Client: An arginine sits amid the helical site on my target, an NAD(P)H-dependent oxidoreductase from Nostoc sp.

The target sequence: MPHFTPELDGDTLPTSVRDWRAVLEKYDGVIISTPEYAYGMPGVLKNALDWIVSSGELVGKPVATISASPSELGGSKAHASLVLTLTALAANLVEGGSVTISFIGKKLNANGELTDLNTVQSLKFLLDALVRGIIDNRK

The starting antibody Fv: VH: EVQLQQSGAELVKPGASVKLSCTASGFTFKYYYMHWVKQRPEQGLEWIGRINTRFGLTKYDPKFQGKATITADTSSNAAYLQLSSLTSEDTAVYFCARDDGTLDYWGQGTLVTVSS VL: DIVLTQSPASLAVSLGQRATISCRASESVTSNGYKRLHWYQQKPGQPPKLLIYRASNLESGIPTRFSGSGSRTDFTLTINPVEADDVATYYCQQSSIYSVAFGGGTKLEIK

This is the structural model for those sequences.
Amino acid sequence: MPHFTPELDGDTLPTSVRDWRAVLEKYDGVIISTPEYAYGMPGVLKNALDWIVSSGELVGKPVATISASPSELGGSKAHASLVLTLTALAANLVEGGSVTISFIGKKLNANGELTDLNTVQSLKFLLDALVRGIIDNRK
Amino acid sequence: EVQLQQSGAELVKPGASVKLSCTASGFTFKYYYMHWVKQRPEQGLEWIGRINTRFGLTKYDPKFQGKATITADTSSNAAYLQLSSLTSEDTAVYFCARDDGTLDYWGQGTLVTVSS
Amino acid sequence: DIVLTQSPASLAVSLGQRATISCRASESVTSNGYKRLHWYQQKPGQPPKLLIYRASNLESGIPTRFSGSGSRTDFTLTINPVEADDVATYYCQQSSIYSVAFGGGTKLEIK
Repeated sequence: MPHFTPELDGDTLPTSVRDWRAVLEKYDGVIISTPEYAYGMPGVLKNALDWIVSSGELVGKPVATISASPSELGGSKAHASLVLTLTALAANLVEGGSVTISFIGKKLNANGELTDLNTVQSLKFLLDALVRGIIDNRK
Repeated sequence: EVQLQQSGAELVKPGASVKLSCTASGFTFKYYYMHWVKQRPEQGLEWIGRINTRFGLTKYDPKFQGKATITADTSSNAAYLQLSSLTSEDTAVYFCARDDGTLDYWGQGTLVTVSS
Repeated sequence: DIVLTQSPASLAVSLGQRATISCRASESVTSNGYKRLHWYQQKPGQPPKLLIYRASNLESGIPTRFSGSGSRTDFTLTINPVEADDVATYYCQQSSIYSVAFGGGTKLEIK
């Protein structure tokens, strides 16, 4: 996906951006997970979100957010940055749909499976909250 | 057309268990919550719990923890309510309802009578 | 847990008059602009029937003499004019991501 360029947002829209927008319109809800780089979300994620500012594919759309890092803060700065961007996009950040995972490396087994019961329960609650938000949008 | 067809009336003895069914048709079952609601004779509505049919995730009113077990089977498009250790307080009509943001479609109700 | 308190418990109203039913929540039932408060009618021997959703939206097929209003913790169902077919018990209901609750019900009779 190319870097966001306002001049390309129109008749010369890149194919990868058109496909990205089409995928977002197809689904009733979105889960966004992010690591933390320099206290923020990755630049590639921010760029993808920049391309949907004018077209509004996330407006009113139920969104749940996850941040994870090896640190005690669990990527909380990246999460805060993501929430601000999603708020500017007018996304529906569902109540109960946010999870920050501290010390992620200590919560996975050798197969990459979550072993921490509290984290598993938080993710289940997040999934349920997202489904609640999707169902609420139907009525 | 949306339909919720509930199993027939039950006459059971104290201490027994019963499993009620609610078979759904006319909609994509795994995209909705299913709820169970109790109504004792001449009484109000009591929420028992609900199930996220896609993920099998349940929530219960605390009064029904240990009394009620809600399950769902996406291959048969059915939700189930199991009631254990029945007493006379469990004599009621039990409704299932679909959740689309509201409880918009209800089954006809199943009468459970607990009689010694 | 959110507790819904309906008043009155029973109500007798003359045909053609206005009936007003109150539902008060122990905490706000409004989340992200959504008022998670709904109204149901139940006649004897029947399942409940949805009347009003999200406080003020009339369900398809429900007569316009039913209306709902309110926000946050205080909600009202209004039936105007009351007709004989409206003899029933009325319930408010809330749903959160955590739980569901019903009000205690209000029995409407014709005077």

Consultant: That is Arg132, flanked by hydrophobic Val131 and Ile135 and acidic Asp128 and Asp136. The structures and binding outcomes here are computed predictions, not measurements. Numbering is sequential along each chain; binder residues carry VH or VL, and unlabelled residues are the target's.

Client: VH Asp99 forms a salt bridge with Arg132. Does VH D99G strengthen binding?

Consultant: No, predicted binding gets far weaker, and no reliable pose emerges. Glycine removes the arginine's charge partner and may also loosen the loop.

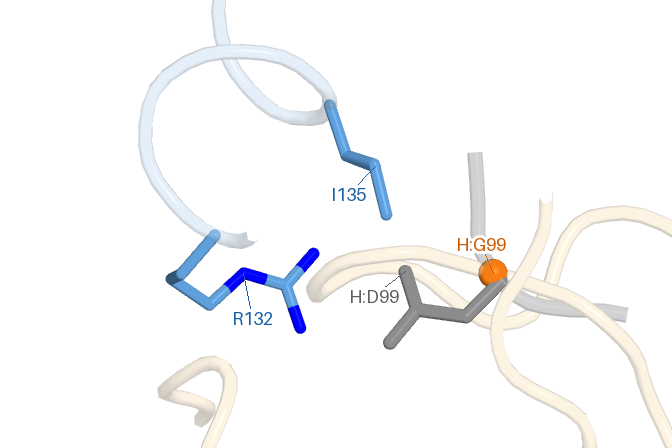
VH D99G overlaid on the earlier pose near Arg132 and Ile135, with the old side chain gray, the new orange and target residues blue. Here and below, any dashes link polar atoms that lie close in one sampled model; the description keeps to bonds found in a majority of the models.

Client: VH Tyr33 hydrogen-bonds to Asp128 and lies against it, Val131, Arg132 and Ile135. What is the effect of VH Y33F?

Consultant: Positive, and strongly so in the prediction, making this the best design so far. The ring loses its Asp128 contacts but keeps the others. VH Phe55 now reaches Leu127, and VL Arg54 gains a salt bridge with Asp136. Perhaps the hydroxyl's bonds do not repay the cost of burying it.

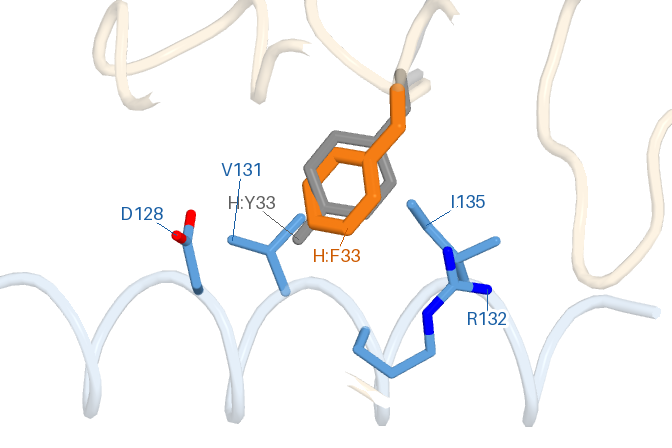
VH Y33F beside Asp128, Val131, Arg132 and Ile135.

Client: With that edit carried forward, is binding preserved in VL S96T? The serine has no steady target contact.

Consultant: Yes, predicted binding is essentially preserved. Threonine makes no lasting contact either, which probably explains it. The edit is not kept.

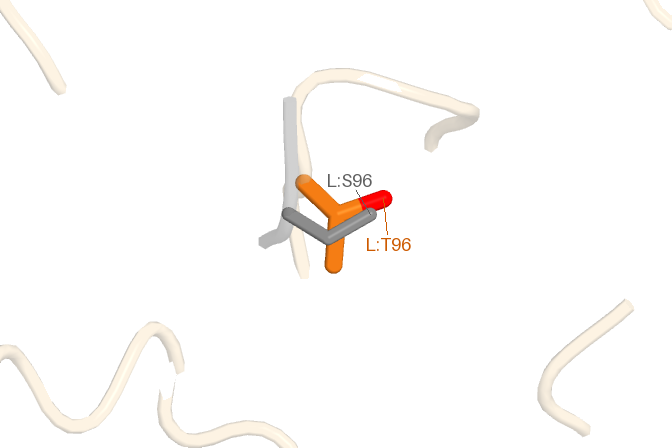
VL S96T, with no target residue near enough to draw.

Client: VL Asn32 grazes Leu93, Val94 and Glu95. Is VL N32G harmful or helpful?

Consultant: Neither; it is modelled as roughly neutral, and asparagine stays. Glycine just brushes Glu95, and there seems to be little contact to lose.

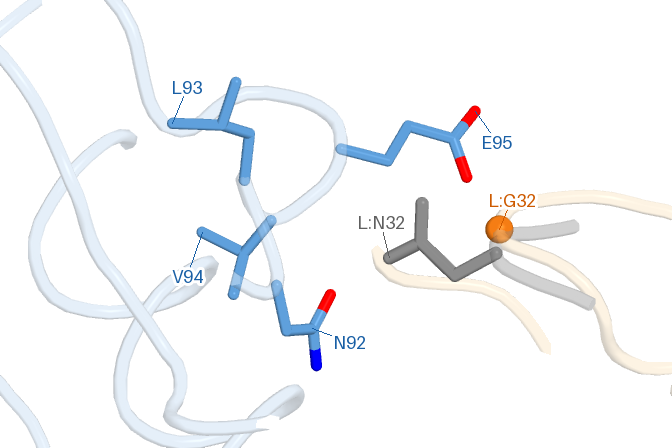
VL N32G beside Asn92, Leu93, Val94 and Glu95.

Client: VL Ile97 rests against Glu95 and Arg132. Tell me whether VL I97L improves affinity.

Consultant: No, predicted affinity is steady, so isoleucine remains. Leucine touches Phe125, Ala129 and Arg132, while VL Asn32 gains a backbone hydrogen bond to Glu95. Either aliphatic shape apparently fits.

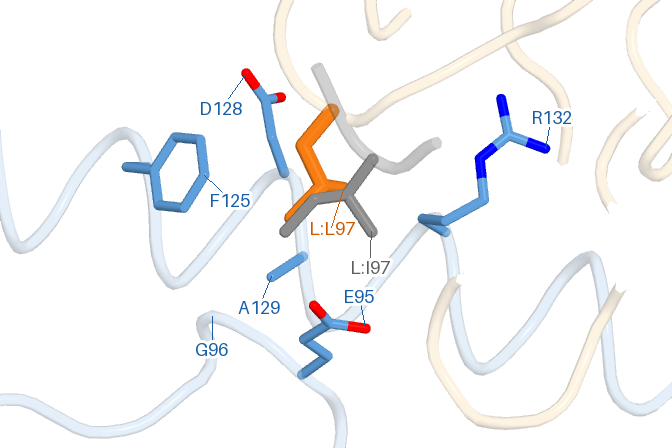
VL I97L among Glu95, Phe125, Ala129 and Arg132.

Client: VH Leu57 lies against Lys124 and Asp128, and VH Gly101 skims Arg132, Ile135 and Asp136. VL Arg54 touches Lys139 and holds Asp136 by a salt bridge and a hydrogen bond. Does VH L57Y + VH G101E + VL R54N strengthen binding?

Consultant: No, computed binding gets far weaker, with no dependable pose. Removing a partner of Asp136 while adding an acid nearby could upset the charge pairing, but no edit can be blamed alone.

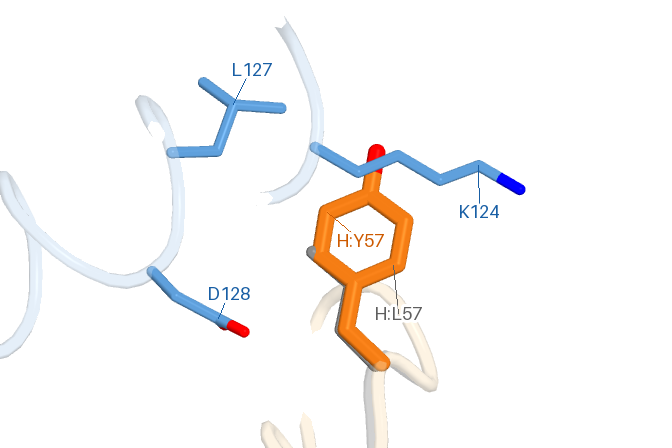
VH L57Y overlaid on the earlier pose near Lys124, Leu127 and Asp128.

Client: Back at VL Ile97, against Glu95 and Arg132, what is the effect of VL I97K?

Consultant: Negative, by the prediction. Lysine finds no stable contact, and VL Ser31 loses its hydrogen bond to Glu95. Since leucine is tolerated, this spot probably prefers a hydrophobic group to a positive charge beside Arg132.

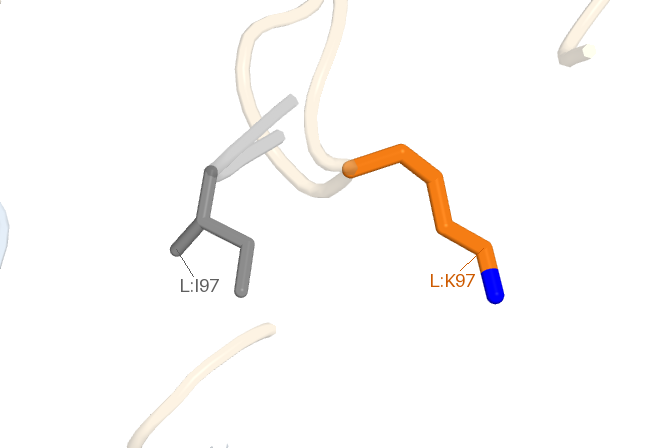
VL I97K, with the earlier binder overlaid on the new pose and no target residue near enough to draw.

Client: VH Tyr32 only brushes Ile135. Is binding preserved with VH Y32N?

Consultant: Yes, essentially preserved in the model, and tyrosine stays. Asparagine hydrogen-bonds to Arg138, while VH Asp100 switches its salt bridge from Lys139 to Arg138. The gains and losses plausibly cancel.

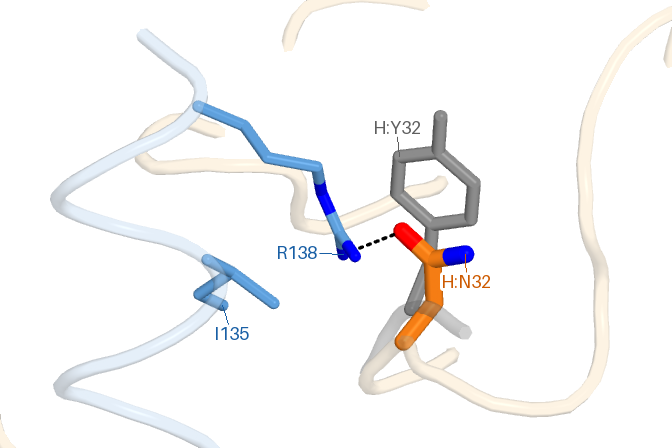
VH Y32N beside Ile135 and Arg138.

Client: VH Phe33 covers Val131, Arg132 and Ile135, VH Leu57 meets Lys124 and Asp128, and VH Gly101 skims the helix. Is VH F33Y + VH L57N + VH G101I harmful or helpful?

Consultant: Very harmful, as modelled; the binder cannot be placed with confidence. This restores the less favored tyrosine, makes a hydrophobic contact polar and adds bulk near the helix. Any of these might contribute.

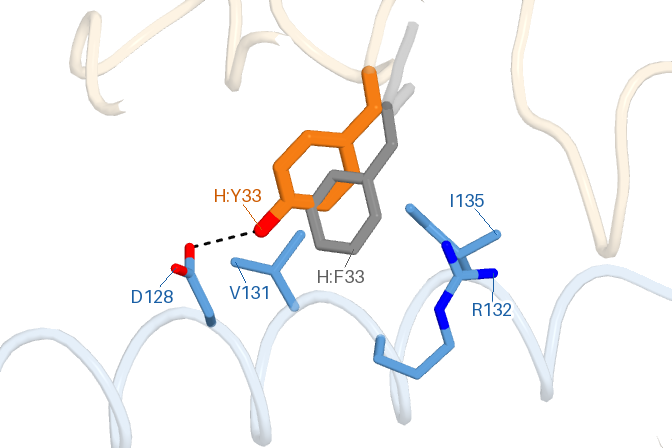
VH F33Y beside Asp128, Val131, Arg132 and Ile135.

Client: VH Asp100 sits against Lys139 in a salt bridge. Can you say whether VH D100L improves affinity?

Consultant: No, predicted affinity drops sharply, leaving no trustworthy pose. Leucine is similar in shape but uncharged, suggesting that this basic end of the site needs an acid.

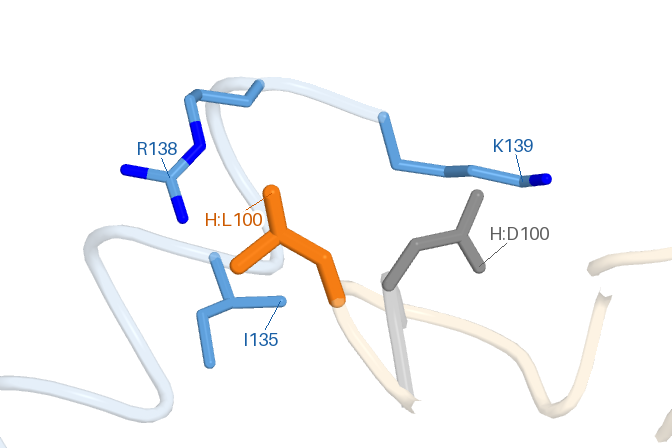
VH D100L overlaid on the earlier pose near Ile135, Arg138 and Lys139.

Client: VH Tyr31 hydrogen-bonds through its backbone to Arg138, VH Leu57 touches Lys124 and Asp128, and VL Ser31 hydrogen-bonds to Glu95. Does VH Y31F + VH L57S + VL S31Y strengthen binding?

Consultant: No, binding is expected to be far weaker, and the pose is uncertain. Losing the leucine's packing or the serine's bond could matter, but their effects cannot be separated.

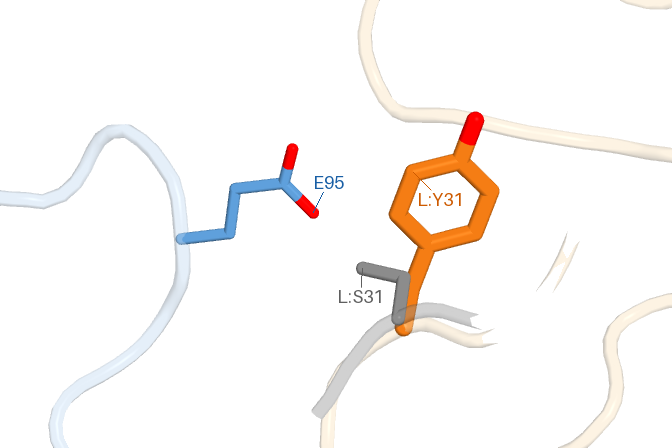
VL S31Y overlaid on the earlier pose near Glu95.

Client: VH Tyr31 and VH Leu57 still have those contacts, while VL Thr30 has no regular partner. What is the effect of VH Y31R + VH L57I + VL T30I?

Consultant: Positive in the prediction, and this becomes the best design so far. VH Arg31 keeps the backbone bond and leans on Arg138 despite their like charges. VH Ile57 adds Leu127 to its contacts, VH Phe33 touches Asp128, and VL Ile30 has no steady contact. Broader packing may explain the gain, though no edit earns sole credit.

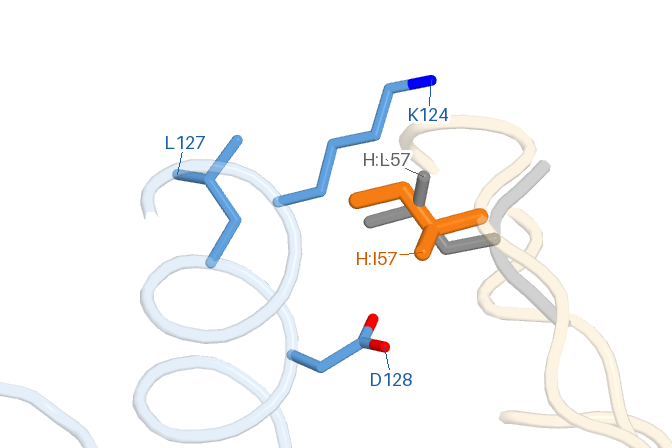
VH L57I beside Lys124, Leu127 and Asp128.

Client: With all three carried forward, VL Ser96 still lacks a steady contact. Is binding preserved with VL S96T now?

Consultant: Yes, computed binding is about the same. Threonine again forms nothing lasting, so the extra methyl seems immaterial. Serine stays.

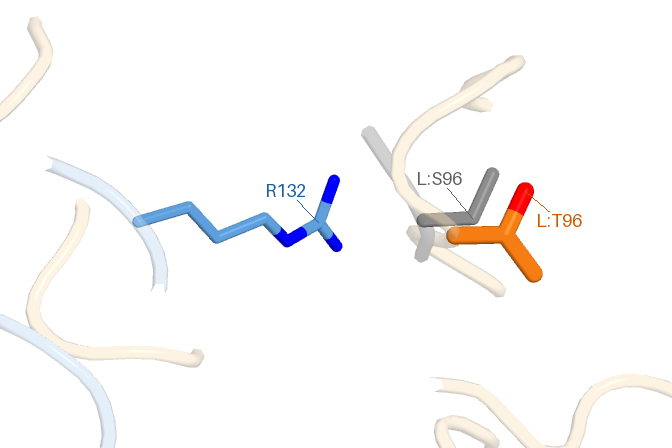
VL S96T near Arg132.

Client: VH Arg31 engages Arg138, VH Gly101 grazes Arg132, Ile135 and Asp136, and VL Tyr34 rests on Asp136. Is VH R31Y + VH G101R + VL Y34R harmful or helpful?

Consultant: Harmful, according to the model. VH Tyr31 still engages Arg138, VH Arg101 only brushes the helix, and VL Arg34 adds a hydrogen bond to the Asp136 backbone. However, VL Arg54 loses its bond to that backbone, and VH Asp100 and VL Tyr53 stop packing against Lys139. Those losses may outweigh the gain, whichever edit causes them.

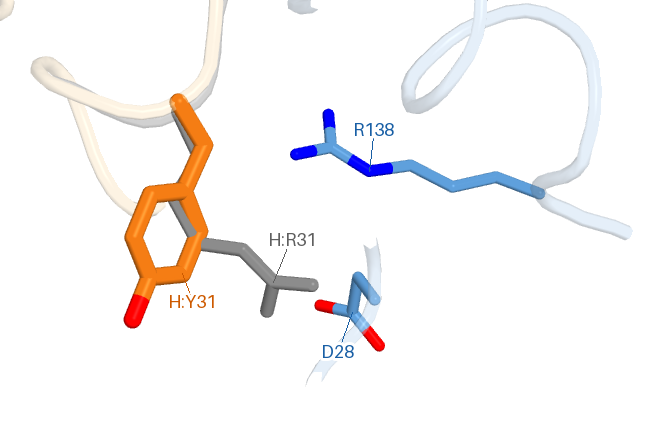
VH R31Y beside Asp28 and Arg138.

Client: VH Ile57 spans Lys124, Leu127 and Asp128. Tell me whether VH I57E improves affinity.

Consultant: No, predicted affinity drops. Glutamate forms a salt bridge with Lys124 but leaves Leu127 and Asp128. That ion pair probably cannot replace the packing, especially with acidic Asp128 close by.

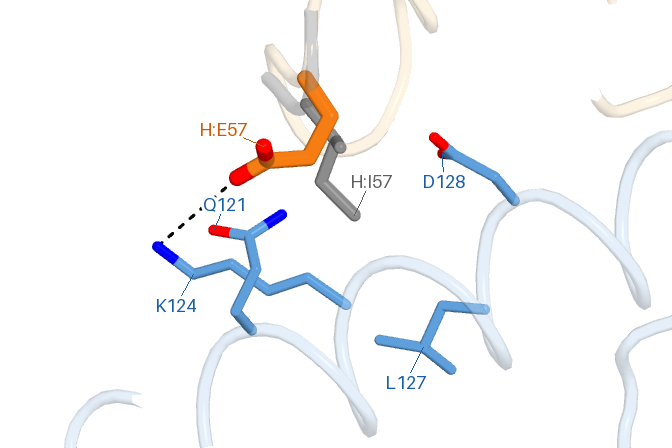
VH I57E beside Gln121, Lys124, Leu127 and Asp128.

Client: VH Thr102 makes only glancing contact with Lys139. Does VH T102I strengthen binding?

Consultant: No, modelled binding gets weaker. Isoleucine settles against Lys139, but VH Asp100 loses its salt bridge there, and VL Arg54 its bond to the Asp136 backbone. The new packing appears to displace more useful polar contacts.

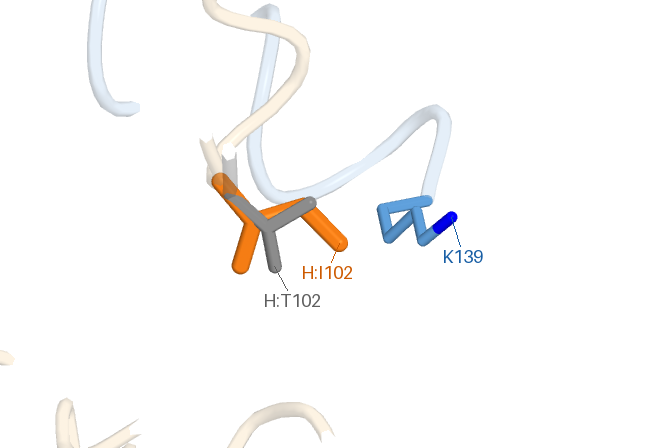
VH T102I beside Lys139.

Client: Which design is best overall?

Consultant: The one carrying VH Y31R + VH Y33F + VH L57I + VL T30I. It is predicted to bind far better than the start, with moderate confidence in its interface.

Its sequence: VH: EVQLQQSGAELVKPGASVKLSCTASGFTFKRYFMHWVKQRPEQGLEWIGRINTRFGITKYDPKFQGKATITADTSSNAAYLQLSSLTSEDTAVYFCARDDGTLDYWGQGTLVTVSS VL: DIVLTQSPASLAVSLGQRATISCRASESVISNGYKRLHWYQQKPGQPPKLLIYRASNLESGIPTRFSGSGSRTDFTLTINPVEADDVATYYCQQSSIYSVAFGGGTKLEIK

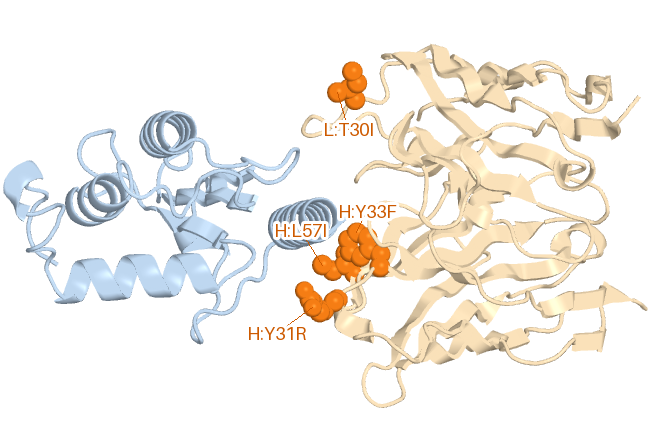
The whole final complex, with the target pale blue, the binder pale orange and side chains that differ from the start as orange spheres.

Client: What does this target want from a binder?

Consultant: The predictions favor hydrophobic packing along the helix: phenylalanine rather than tyrosine at VH 33 over Val131, Arg132 and Ile135, an aliphatic residue at VH 57 by Leu127, and isoleucine or leucine at VL 97. They also favor acids at VH 99 and VH 100, facing Arg132 and Lys139. VH Arg50 and VL Arg54 pair with Asp128 and Asp136, though neither is tested alone.

They disfavor removing either acid, or placing glutamate at VH 57, lysine at VL 97 or isoleucine at VH 102. Every design that enlarges VH Gly101 also fares worse, though always alongside other edits, so keeping that glycine is only a precaution.